User: What is the target, and where does the binder sit?

Advisor: The target is PorC, a subunit of bacterial pyruvate synthase. The binder, a nanobody, covers a site made of helices, strands and loops. Every structure and binding outcome here is a computational prediction, and none comes from an experiment.

User: Here are the sequences, each numbered sequentially rather than by an antibody scheme.

Target: MRYMDSIIAGFGGQGVMLIGNLLAYAGMKDGLNVTYIPVYGPEMRGGTANCTVVLSEEDIGSPIIRCPKSLIAMNRPSLDKFQPRVVDNGIHIINSSLIDMDLADTARLKCFGVPCNDIADELGNTRMANMVAIGAFVQASGIIPLDAVIGSLENVISPRYHKLIPANTKAIEAGAKHVA

Starting nanobody: EVQLVESGGGVVQPGRSLRLSCAASGFTLSDYFMHWVRQAPGKGLEWIGNINPNGFALYNPSLKSLVTISRDDSTNTLYLQMNSLRAEDTAIYYCARQIGYLYDDPDNRGVFDSWGKGTLVTVSS

Folding the sequences together gives this model.
Amino acid sequence: MRYMDSIIAGFGGQGVMLIGNLLAYAGMKDGLNVTYIPVYGPEMRGGTANCTVVLSEEDIGSPIIRCPKSLIAMNRPSLDKFQPRVVDNGIHIINSSLIDMDLADTARLKCFGVPCNDIADELGNTRMANMVAIGAFVQASGIIPLDAVIGSLENVISPRYHKLIPANTKAIEAGAKHVA
Amino acid sequence: EVQLVESGGGVVQPGRSLRLSCAASGFTLSDYFMHWVRQAPGKGLEWIGNINPNGFALYNPSLKSLVTISRDDSTNTLYLQMNSLRAEDTAIYYCARQIGYLYDDPDNRGVFDSWGKGTLVTVSS
């Protein structure tokens, strides 16, 4: 039975909510029950922004996850806030472009340092760091096929951005390769 | 100027249905993820669901069987259909626009950059 829950956190401008939205849509298209809950609060004023995604073959009883099985941390404040909450042996995707890996709790968690901004910049646009992160997460967790995420881009983003799909696909693939 | 105006609230008996509207101006609804959120008396904000640019909706699982979010692009209007209303559905209902670009927002604003003023729904027998 497939199950994963994740907190996805970073600065409000790092596309954290799009990571969550894309993961939820791709999970639903791959036959999972999904929840997506953005957190409104102090994060809305320039601090961390986060959302919670649950992907499950069974019905989801509560979308509120206090101790997540996985975390995508896009910046240092998000790591500081959410890393202690991840369950033992949980998956932790860490944006090592912005986060010193010495901060990773590697004794307790399955940590993957992914230099999301550096990879995105090498591919021609640093703003694709969020797509690198979701690619790494999907590869590390195995919750859904990578192609389910890639195939979902056209259905999640505005048509005016569809010309960017090939570049974002490469970013997703590069993130997956980094943790493979 | 970005504006979101909710309407359609009022007093309704339990078990009935109600459709709320959110009229948007200053932007195209289908370019953004749009959300419905509510706040019951004395409670915090509760997320109801959203609709993405291509019309796909996600819902709070506790409400999924009771609500439907839709959009009419020709009138730039977002809708929330609510069925089988209960006393606990009494709340102020808001629509909100998500910053949902693929690229970073250079102003580092939060998750929702625009909100309506809300419309009150009272479910009372």

Each candidate is built on the running best and compared with it. What does P53T in the binder's CDR2 do?

Advisor: P53T is predicted to bind more weakly. The proline rests against target I157 and S158, while the threonine candidate has no reliable pose. The proline ring may help hold the loop in shape.

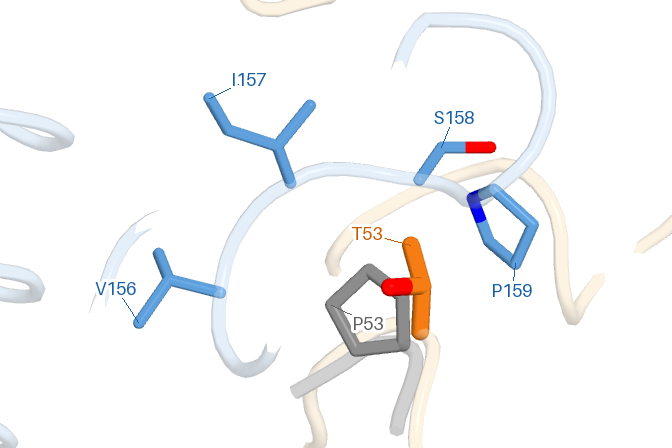
P53T near target I157 and S158, with the old side chain gray, the new one orange and target residues blue. Only one of the repeated predictions is pictured each time, with dashes for its possible hydrogen bonds; the discussion ignores those that don't recur across predictions.

User: What about D31S in CDR1?

Advisor: Predicted affinity falls sharply. The aspartate hydrogen-bonds to target S158 and lies against target R160, forming a salt bridge. Serine lacks the charge for that pairing, a plausible cause, though this candidate cannot be placed with confidence.

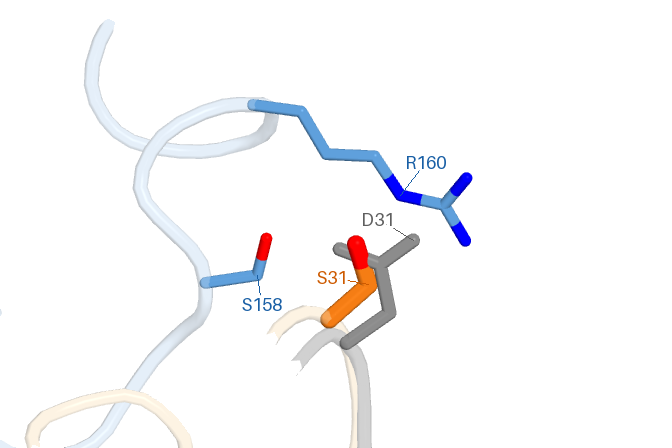
D31S with target S158 and R160.

User: And F112I in CDR3?

Advisor: F112I is predicted to diminish binding. Phenylalanine contacts target Y40, and isoleucine reaches both Y40 and M44. Backbone hydrogen bonds appear elsewhere, but some packing against target M17, M28 and R160 disappears. Those losses may matter, or an aromatic ring may suit the tyrosine better.

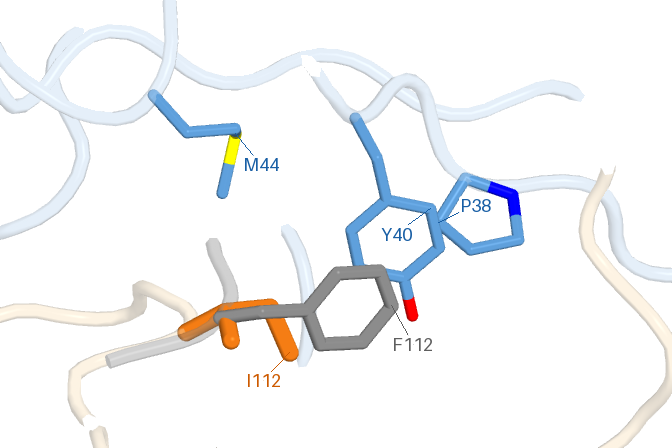
F112I beside target P38, Y40 and M44.

User: How does F33Q in CDR1 fare?

Advisor: Predicted affinity stays about level, so the starting design remains the running best. The ring's contacts with target L18, N21 and V156 give way to a hydrogen bond with the V156 backbone. Binder N54 gains a hydrogen bond to target Y25, while it and binder N52 lose theirs to target N155. The gains and losses seem to cancel.

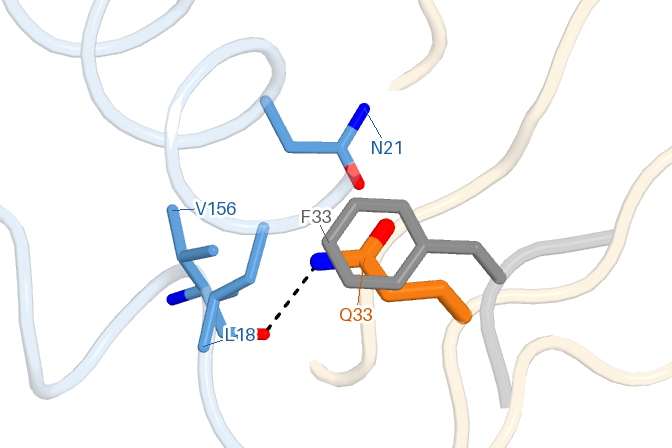
F33Q among target L18, N21 and V156.

User: What happens with D105H in CDR3?

Advisor: This candidate is predicted to bind more tightly and becomes the running best. The aspartate's backbone hydrogen-bonds to that of target G13, which histidine only grazes. Binder Y103 and V111 also lose some packing, so the contacts do not explain the gain.

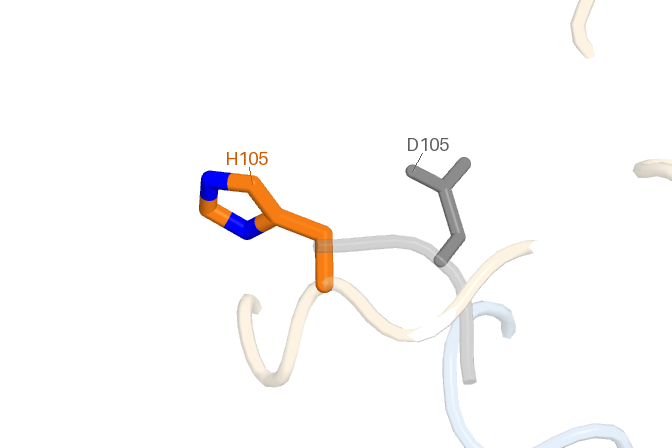
D105H, with the previous binder overlaid on the new pose.

User: What does L58N in CDR2 do?

Advisor: It is predicted to diminish binding greatly. Leucine sits against target Y36, and no dependable pose emerges with asparagine. A polar amide is probably a poor substitute for a hydrophobic side chain beside that ring.

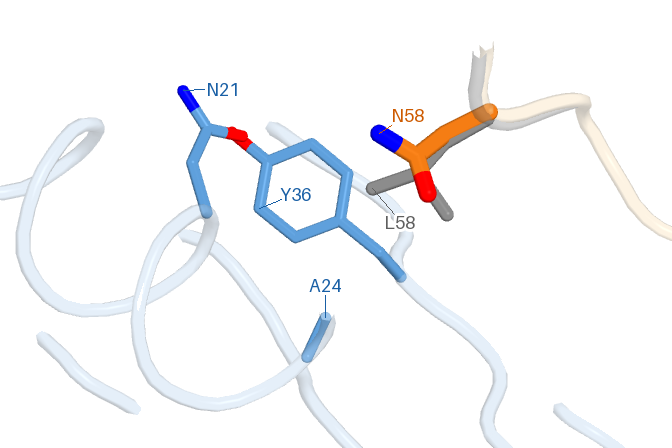
L58N overlaid on the earlier design's pose, with target N21, A24 and Y36.

User: And V111Y in CDR3?

Advisor: Predicted affinity falls steeply. Valine touches target M17 and A49, and tyrosine keeps both while adding M44. The contacts alone don't explain the drop, but a large ring with a polar tip may fit poorly among these nonpolar residues.

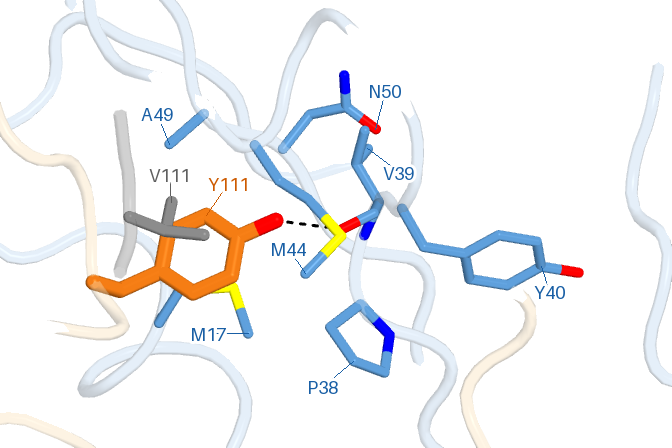
V111Y with target residues including M17, M44 and A49.

User: How about N54E in CDR2?

Advisor: N54E is predicted to bind far more weakly. Asparagine hydrogen-bonds to the target backbone at E154, N155 and I157, whereas the glutamate candidate's placement is uncertain. Glutamate is longer, negatively charged and has no side-chain hydrogen to donate, so it may be unwelcome near backbone carbonyls.

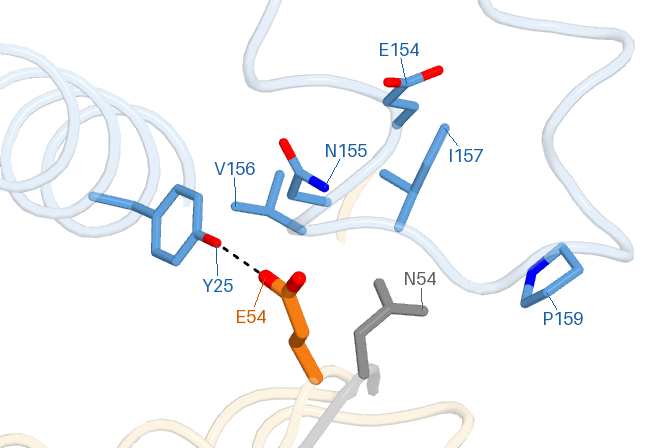
N54E near target E154, N155 and I157.

User: What comes of R109F in CDR3?

Advisor: There is a large fall in predicted affinity. Arginine makes a backbone-to-backbone hydrogen bond with target G12, while phenylalanine merely brushes target G46 and G47. The loop may have shifted, and a new contact between binder V37 and target Y40 apparently does not compensate.

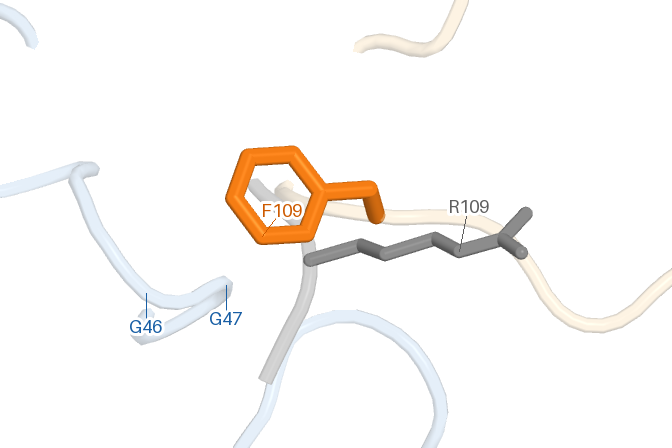
R109F beside target G46 and G47.

User: And D104K, in the same loop?

Advisor: D104K is predicted to bind much more weakly. Aspartate makes only glancing contact with target G13 and R127, and lysine only with R127. Binder V37 again picks up target Y40. These contacts explain little, though a positive charge near the target's arginine could be repelled.

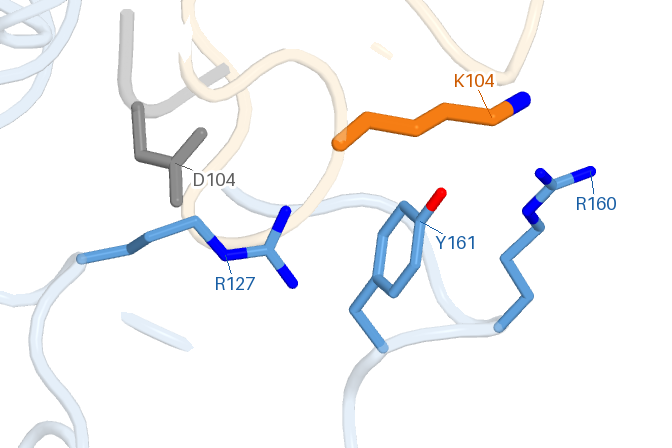
D104K with target R127, R160 and Y161, the previous binder overlaid on the new pose.

User: What does D31Q in CDR1 do?

Advisor: Predicted affinity falls. Glutamine hydrogen-bonds to target S158 through its own backbone, but the salt bridge to target R160 is gone, even though binder Y32 now leans on that arginine. Both neutral replacements fare worse than aspartate, which suggests that its charge matters.

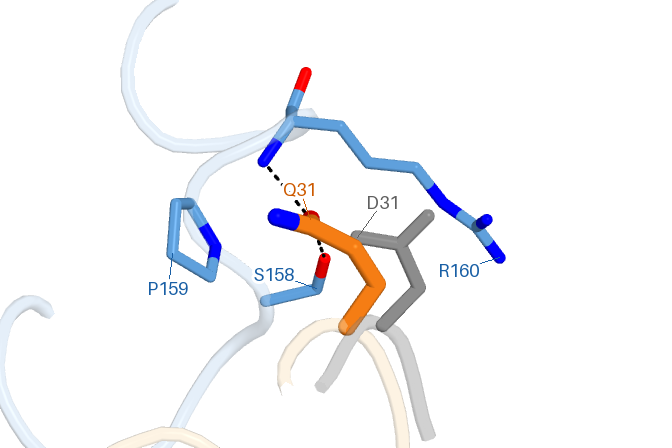
D31Q with target S158, P159 and R160.

User: How does P53W in CDR2 compare?

Advisor: It is predicted to diminish binding. Tryptophan retains proline's contacts with target I157 and S158, adds N155, P159 and H162, and hydrogen-bonds to the target backbone. However, binder F33, N54 and L102 each lose some packing. As with threonine, giving up proline's rigidity may be the cost.

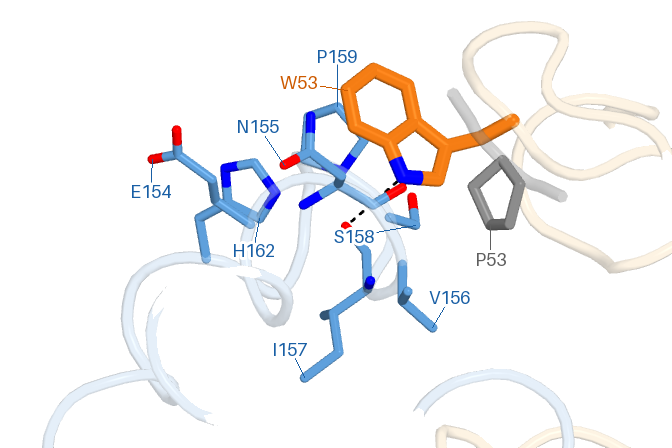
P53W against target N155, I157, S158, P159 and H162.

User: What about Q98E in CDR3?

Advisor: Predicted affinity rises, and Q98E joins D105H in the running best. Both side chains touch target M17, but glutamate loses glutamine's hydrogen bond to target N21. The mutation adds a negative charge with little change in size, and the contacts leave its benefit unexplained.

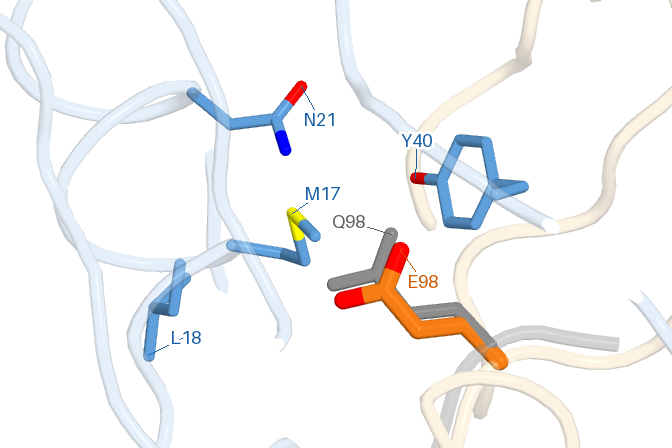
Q98E near target M17, L18, N21 and Y40.

User: And N52F in CDR2?

Advisor: N52F is predicted to boost binding and is carried forward too. Asparagine's hydrogen bond to the target N155 backbone is replaced by a ring nestled against target N21, Y25 and V156. Covering this helical surface seems to outweigh the losses, which include binder N54's hydrogen bonds to target E154 and I157, and binder P53's contact with I157.

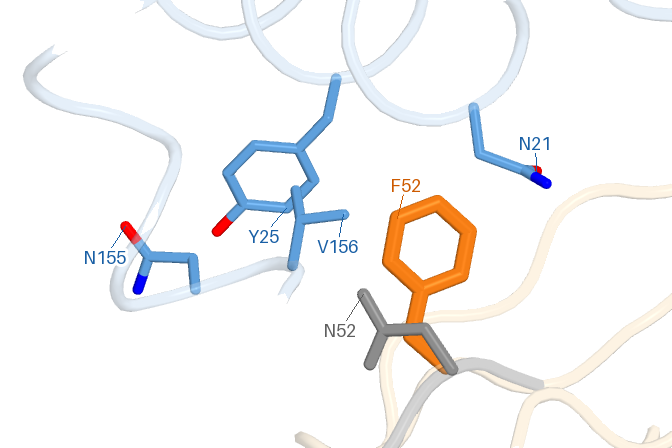
N52F among target N21, Y25, N155 and V156.

User: What does P106Q in CDR3 change?

Advisor: Predicted binding is essentially unchanged, and the running best keeps its proline. That residue only skims target G13, and glutamine finds no lasting contact, so the position seems to contribute little directly.

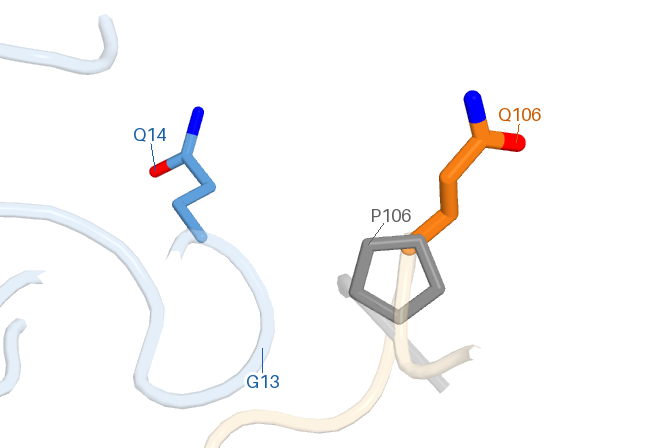
P106Q near target G13 and Q14.

User: Which design is best overall?

Advisor: The one carrying N52F, Q98E and D105H. It is predicted to bind far more tightly than the start, and its interface is modelled with confidence.

Final nanobody: EVQLVESGGGVVQPGRSLRLSCAASGFTLSDYFMHWVRQAPGKGLEWIGNIFPNGFALYNPSLKSLVTISRDDSTNTLYLQMNSLRAEDTAIYYCAREIGYLYDHPDNRGVFDSWGKGTLVTVSS

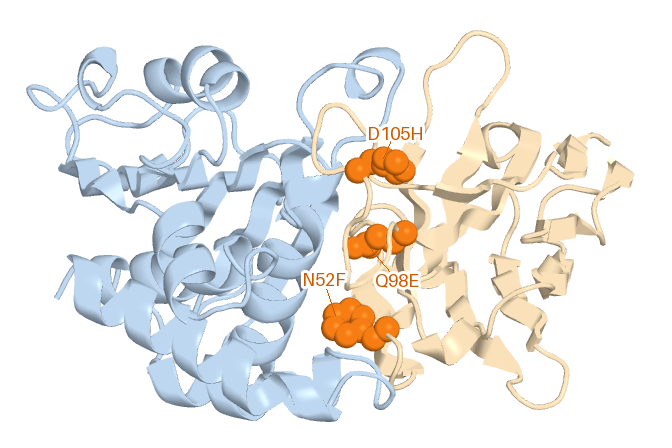
The final complex, with the target pale blue, the binder pale orange and the mutated side chains as orange spheres.

User: What does this target want from a binder?

Advisor: The predictions favor aromatic side chains against the target's helices, with binder F33, F52 and F56 together covering target L18, N21, Y25, M28 and V156, although glutamine is tolerated at binder position 33. Along the target's strand and the adjoining loop, binder L45, W47, L58, P61 and F112 supply hydrophobic contact around target Y36 and Y40. A compact nonpolar residue suits binder position 111, beside target M17 and M44.

They also favor aspartate at binder position 31 to pair with target R160, proline at binder position 53 and, for unclear reasons, binder E98 and H105.

On the binder, the predictions argue against neutralizing D31, making L58 polar, or placing glutamate at 54, lysine at 104, phenylalanine at 109, tyrosine at 111 or isoleucine at 112. Extra contacts alone are a poor guide, since W53, Y111 and I112 each touch more of the target yet lower predicted affinity.